The starting design is an antibody Fv modelled against the endoribonuclease VapD from Mycoplasmatota, sitting across one of the target's helices and the loop leading into it.

Target: MYGLVFYLKKEILIREYGKGEANYKQAYEDVRDILRHYGFHWLSNSFYFSRSINNLLQITKALQHIKTIPWFKKSLVSLHVFKMEDLSNFTEYIIDEK

Starting design: VH: QVQLVQSGAEVKKPGASVKVSCKASGYTFTDDNINWVRQAPGQGLEWMGLIILLFRDINYAQKLQGRVTMTTDTSTSTAYMELRSLRSDDTAVYYCARDFSPTRKEYWGQGTLVTVSS VL: DIQMTQSPSSLSASVGDRVTITCKASQNVNDDLGWYQQKPGKAPKRLIYSASRLESGVPSRFSGSGSGTEFTLTISNLQPEDFATYYCQQDYDVPLTFGQGTKLEIK

Computed backbone of the complex, before any changes:
């Protein structure tokens, strides 16, 4: 199971995405749509995961696609890919008032 | 422009080895994938292996595992496929192919005929 | 390994016809399916990638559809240059397996 996380510089993203300060968040939705194509599912913020990816091929395709997006590339502070053994959801455990 | 140029045709005897080269130009050699595919006369396409350059990862077809070695030389932008212990049923045209990242366009080398006969 | 099964293995058709070639994967490959055309003595040429996306320069009479395990290549208004062998290939997971091919011949 693989994860992917990135961080974009907001002021650079607003300038380079070109839709103004009120609409720059659409850039994150555009990235989400792209990553879903390669089997990455949004978890929170800019963190993505995949259970279906068994090798580096899909990750390579995702990275190669992202590299073609000028506004992403120019605003990128960091991007990491990592292998995960498990991903567990403890939201209900924390919220539960028992 | 992207070009993949392969080494010339070869005639080999059973038990020998062959090394086919594939020189790439017109793109960043470390950015994309190189596939090796062969086709025996009158037969379909058979995937042999994949070099994922970005991660330096190499994947071989299971039936060829142990007989095939795929390498690269980044200084000359050249990929190599070596097939050892040749048999008559290894007679085929050998292709290198690349999926070119920003355009999603796939390029193929011209093919290299390898004939294995006694 | 993901097995790719094409049908039919060969077919005959006339110029102007519509033909359909199918490809089945032994397990889910999402839309990571390409269609290839090969003419004798030449390297294969990719026509369709991501199941339905046309490669640049490929005529619009070629179309691809499907996802998951079942895929279709449709060629409308067949032209003389379309008589060739067609292959599907999954590129979802290694090993990148081809179908056995479909030979399209002039009737």

All structures and outcomes here are computed predictions, untested by experiment. Binder residues carry HC (heavy chain) or LC (light chain) and are numbered sequentially along each chain; unprefixed residues are the target's.

HC I52, L54 and F55, all in CDR-H2, cover a largely hydrophobic patch formed by L56, L57, I59, T60 and L63. The light chain's contacts are more polar: LC D32 and LC D91 form salt bridges with K61, and CDR-L3 hydrogen-bonds to Q58 and N55. This is our first working design.

If LC D91F/Y92S were made, would the binder be stronger or weaker?

Prediction: Much weaker, with no reliable pose. Both original residues make backbone hydrogen bonds to Q58, and LC D91 also pairs with K61. Phenylalanine cannot replace that charge, a plausible cause, though serine also removes an aromatic ring next door.

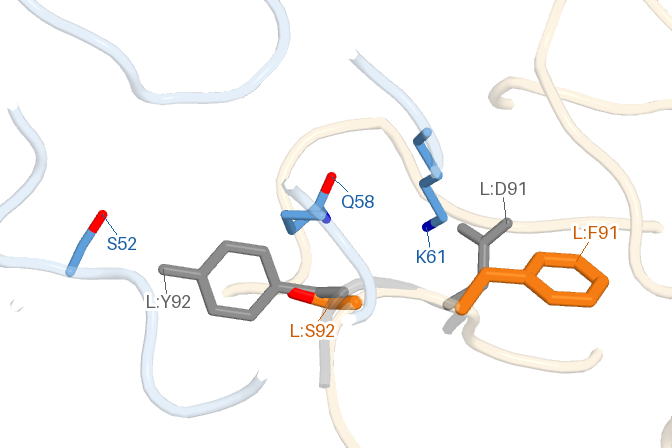
LC D91F/Y92S near S52, Q58 and K61, with old side chains gray, new ones orange and target residues blue. Throughout, dashed lines are the polar contacts of just the one model drawn; only those that persist from model to model count as bonds in the text.

Could HC S101T/R104V cost the binder some of its grip?

Prediction: No, the modelled grip stays about the same. In CDR-H3, HC S101 rests against Q64, while threonine hydrogen-bonds to it and reaches K61. HC V104 also meets Q64, where arginine had no steady contact. The extra contacts bring no clear benefit, and neither substitution is kept.

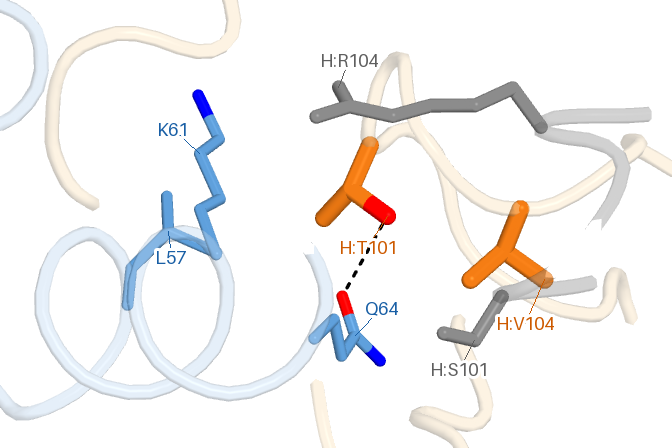
HC S101T/R104V near L57, K61 and Q64, with the old binder overlaid on the new pose.

Would we expect LC Y92R/D93N to bind less well than the working design?

Prediction: No, better binding is expected. LC R92 trades a backbone hydrogen bond to Q58 for a bond to S52. LC N93 keeps the bond to N55 and adds bonds to the backbone of S52 and N54, perhaps because an amide can donate hydrogen bonds as well as accept them. Elsewhere, HC L50 and LC L96 settle against L57, while HC D31 loses its salt bridge with K67. This becomes the working design.

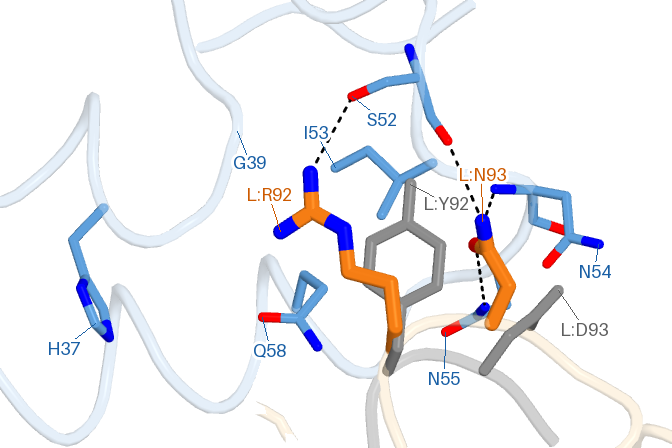
LC Y92R/D93N beside S52, N54, N55 and Q58.

Does HC S101T with LC D31S/D32Y/D91S gain or lose affinity?

Prediction: It loses a great deal of computed affinity and has no dependable pose. HC S101 and LC D31 only graze the target, but LC D32 and LC D91 supply both salt bridges to K61. Leaving that lysine without either partner is the likeliest problem.

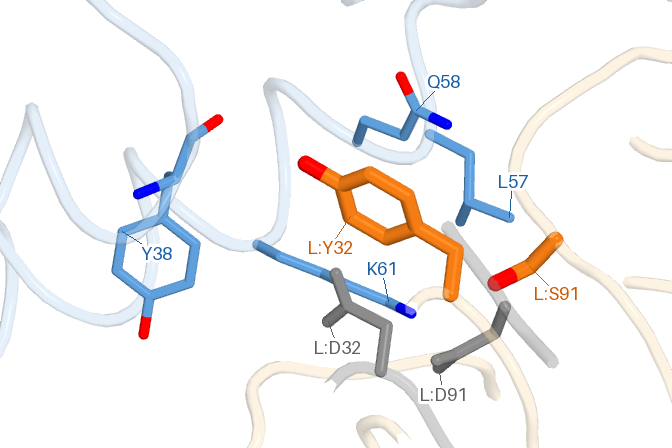
LC D91S/D32Y near Y38, L57, Q58 and K61.

Following HC F55Y/D99F, how does binding compare with the working design?

Prediction: It is far worse in the model, which cannot place the binder with confidence. HC F55 lies against L56, I59, L63 and V81, an oily setting that may not suit tyrosine's hydroxyl. HC D99 has no steady target contact, but a bulky replacement could disturb CDR-H3.

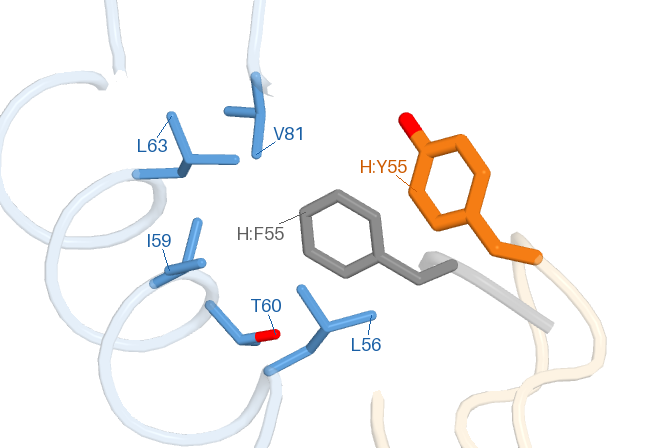
HC F55Y overlaid on the earlier pose, near L56, I59, L63 and V81.

Is HC L54I with LC D31E affinity-enhancing, affinity-reducing or neutral?

Prediction: Affinity-reducing in the model. HC L54 packs against T60, whereas isoleucine only brushes T60 and L63. LC position 31 skims H37 either way. New polar contacts form with Q64 and K67, but HC L50 and HC I52 leave L57, and LC N93 loses its bond to S52. The gains apparently cannot offset those losses.

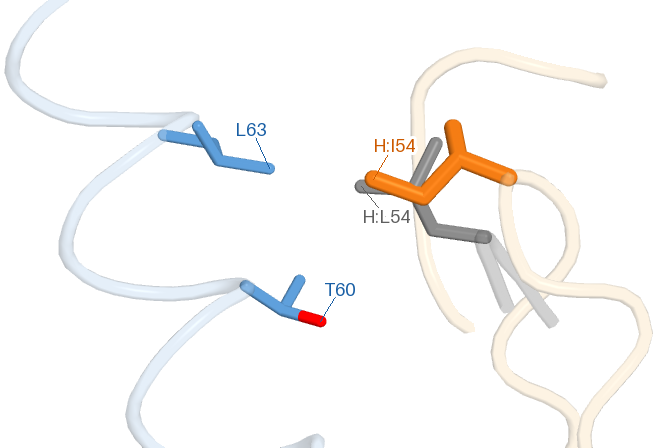
HC L54I beside T60 and L63.

Would HC F55N/S101T make a stronger or weaker binder?

Prediction: A far weaker one, without a trustworthy pose. HC S101T was tolerated in an earlier pairing, so suspicion falls on HC F55N. A small, polar asparagine is a poor substitute for a ring covering hydrophobic side chains.

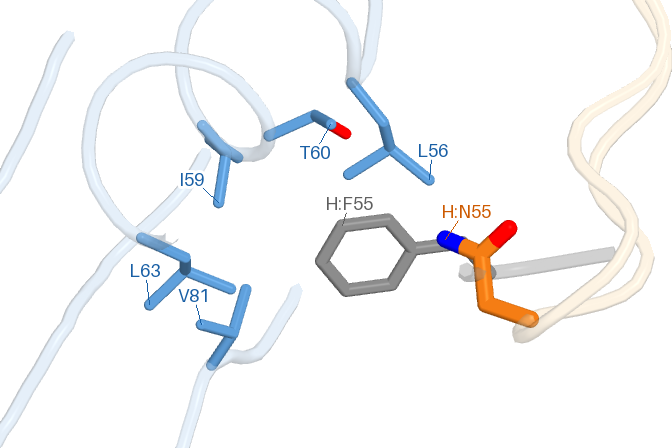
HC F55N overlaid on the earlier pose, near L56, I59, L63 and V81.

Could HC D57K with LC L96R loosen the grip?

Prediction: Yes, the modelled grip loosens drastically and no clear pose remains. HC D57 lies against L56, and LC L96 against L57. Both replacements put long, positively charged side chains beside leucines, and burying either could be costly.

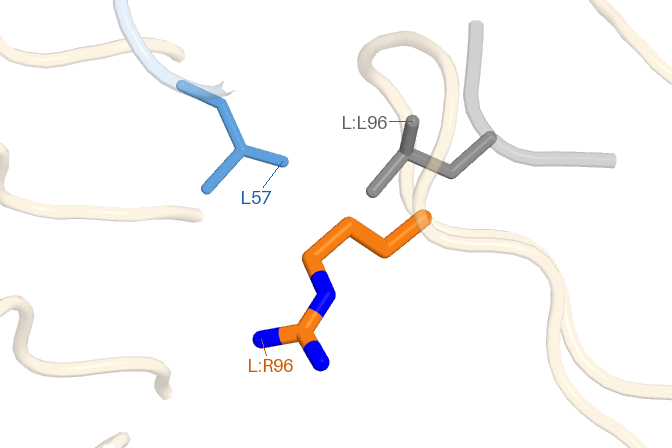
LC L96R beside L57.

Should we anticipate poorer binding from HC F100I with LC D91Y/N93L/V94I?

Prediction: Yes, much poorer binding is anticipated, with the pose unresolved. HC F100 hardly reaches Q64, but the three CDR-L3 residues hold the S52–N55 loop, Q58 and K61. Tyrosine removes a charge and leucine a hydrogen-bonding amide, so this polar network probably suffers.

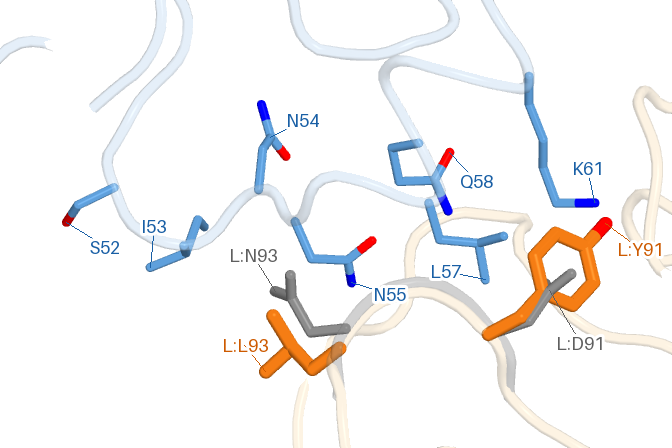
LC N93L/D91Y near S52, N54, N55, Q58 and K61.

Does LC D32Q/R92Y gain affinity or lose it?

Prediction: It gains computed affinity. LC Q32 replaces a salt bridge to K61 with a hydrogen bond and packs against Q58. The restored LC Y92 bonds to S52 as arginine did, recovers the backbone bond to Q58, and lies against G39, S52, I53 and Q58. That broader fit may explain the gain, though the substitutions are not tested separately. Both join the working design.

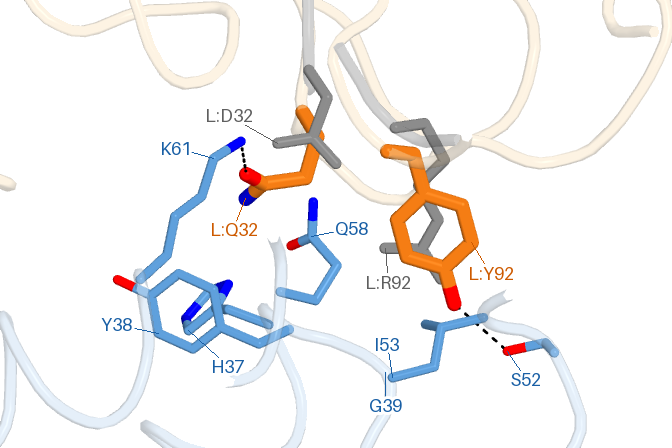
LC R92Y/D32Q among G39, S52, I53, Q58 and K61.

How does the binder compare after HC L54F with LC N93H?

Prediction: It is expected to bind far worse, and its placement is uncertain. HC L54 fits against T60, while LC N93 bonds to the backbone of S52 and N54. Either new ring could be too bulky for its site.

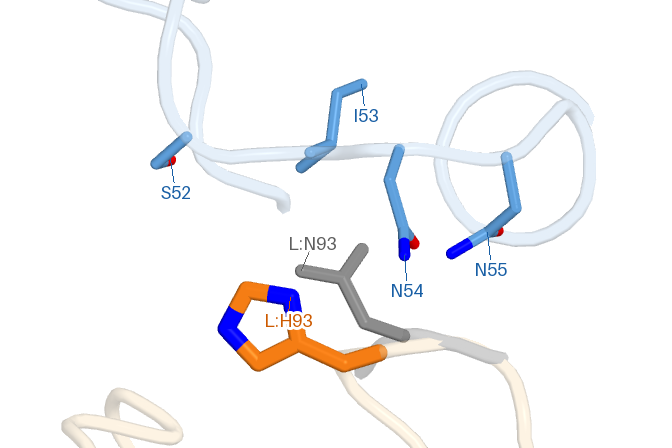
LC N93H beside S52, I53, N54 and N55.

Would you class HC D31G/I52T with LC N30Y/Y92W as enhancing, reducing or neutral?

Prediction: Strongly reducing for modelled affinity. HC G31 keeps the backbone bond to Q64, but HC T52 retains only L57, giving up L56 and T60. LC Y30 loses asparagine's bonds to the backbone of R36 and H37 and finds no steady replacement. LC W92 reaches Y38 but loses I53 and the hydrogen bonds to S52 and Q58. The damage may be spread across both chains.

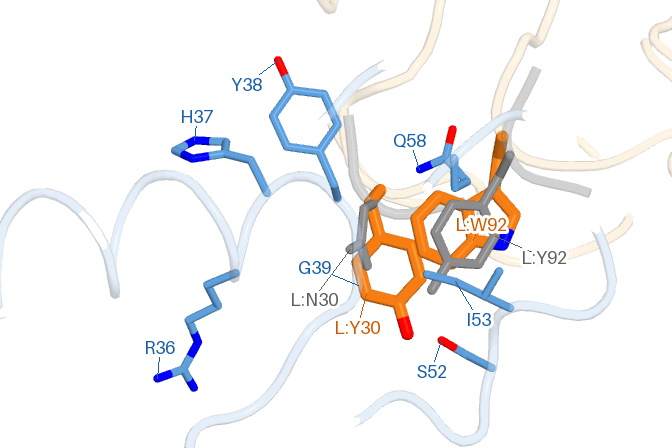
LC Y92W/N30Y near R36, H37, Y38, S52, I53 and Q58.

If we made LC Y92K/N93W, would binding be stronger or weaker?

Prediction: Far weaker, with no convincing pose. Lysine lacks the flat ring that LC Y92 lays against G39 and I53, and tryptophan is much larger than the amide bonding to S52 and N54. Together they likely undo the hold on this loop.

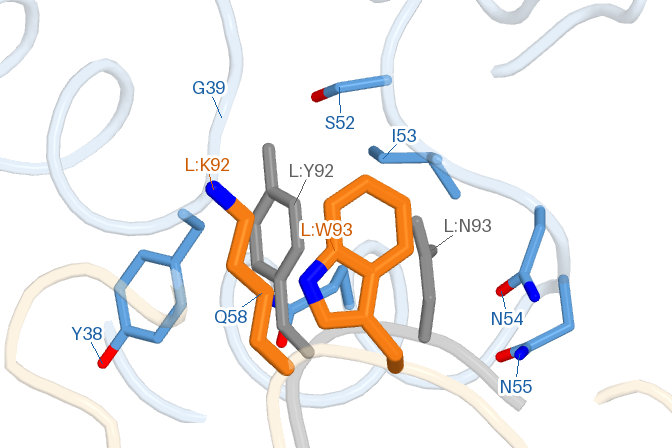
LC Y92K/N93W near G39, S52, I53, N54 and Q58.

Might HC L50I with LC N30D/Q32H/Y92A cost some grip?

Prediction: Yes, the computed grip weakens sharply and the pose becomes unreliable. The original residues contact L57 (HC L50), R36 and H37 (LC N30), and Q58 and K61 (LC Q32). Alanine also strips away the broad surface of LC Y92, an obvious suspect, though any of the substitutions could contribute.

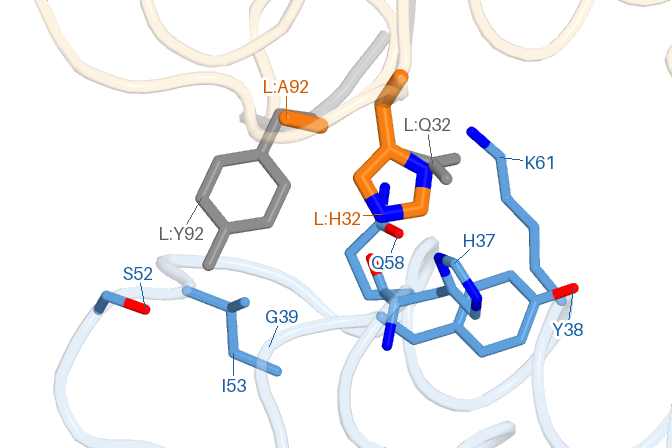
LC Y92A/Q32H overlaid on the earlier pose, near G39, S52, I53, Q58 and K61.

Would we expect HC N33L/S101P with LC N30F/D31N to bind less well?

Prediction: No, it is expected to bind better. HC L33 keeps asparagine's contact with L57 and extends to K61, while HC P101 meets Q64, where serine had no steady contact. LC F30 rests on G39 instead of bonding to the backbone of R36 and H37, and LC N31 swaps a hydrogen bond to H37 for packing. Added nonpolar contact may outweigh the lost bonds, but no single substitution can take the credit. All are kept.

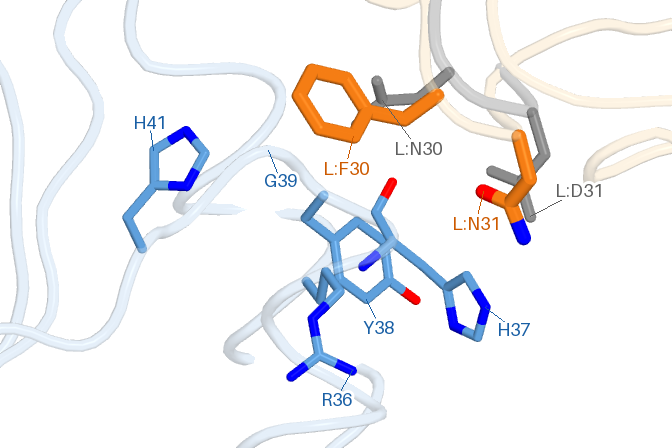
LC N30F/D31N near R36, H37 and G39.

That variant is the best overall, predicted to bind far better than the start. It carries HC N33L/S101P and LC N30F/D31N/D32Q/D93N, with LC position 92 back at tyrosine.

Final design: VH: QVQLVQSGAEVKKPGASVKVSCKASGYTFTDDLINWVRQAPGQGLEWMGLIILLFRDINYAQKLQGRVTMTTDTSTSTAYMELRSLRSDDTAVYYCARDFPPTRKEYWGQGTLVTVSS VL: DIQMTQSPSSLSASVGDRVTITCKASQNVFNQLGWYQQKPGKAPKRLIYSASRLESGVPSRFSGSGSGTEFTLTISNLQPEDFATYYCQQDYNVPLTFGQGTKLEIK

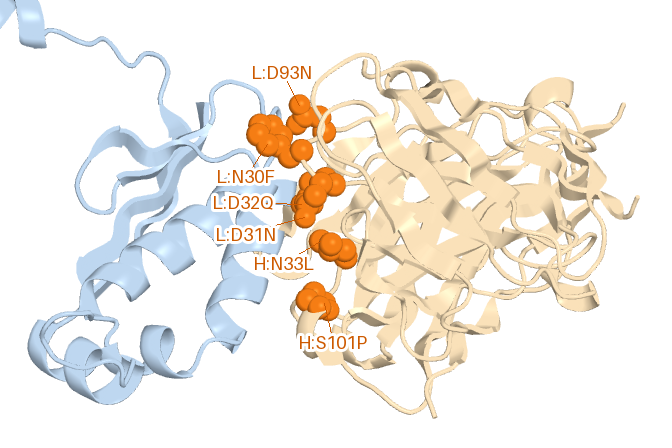
The final complex, with the target pale blue, the binder pale orange and side chains that differ from the start as orange spheres.

For this target, the predictions favor hydrophobic cover on the helix: HC F55 over L56, I59 and L63, HC L54 on T60, and HC L33, HC L50, HC I52 and LC L96 around L57. Beside it they favor a polar network, with LC D91 paired to K61, the amide of LC Q32 nearby, and LC N93 bonding to the backbone of S52 and N54. LC Y92 contributes both a flat ring and hydrogen bonds. At the edges, HC P101 on Q64 and LC F30 on G39 are accommodated.

The predictions argue against removing the charge at LC 91, putting polar groups at HC 55, placing positive charges beside L56 and L57, or replacing LC N93 with something bulky or hydrophobic. Because every variant combines substitutions, these position-by-position preferences remain inferences.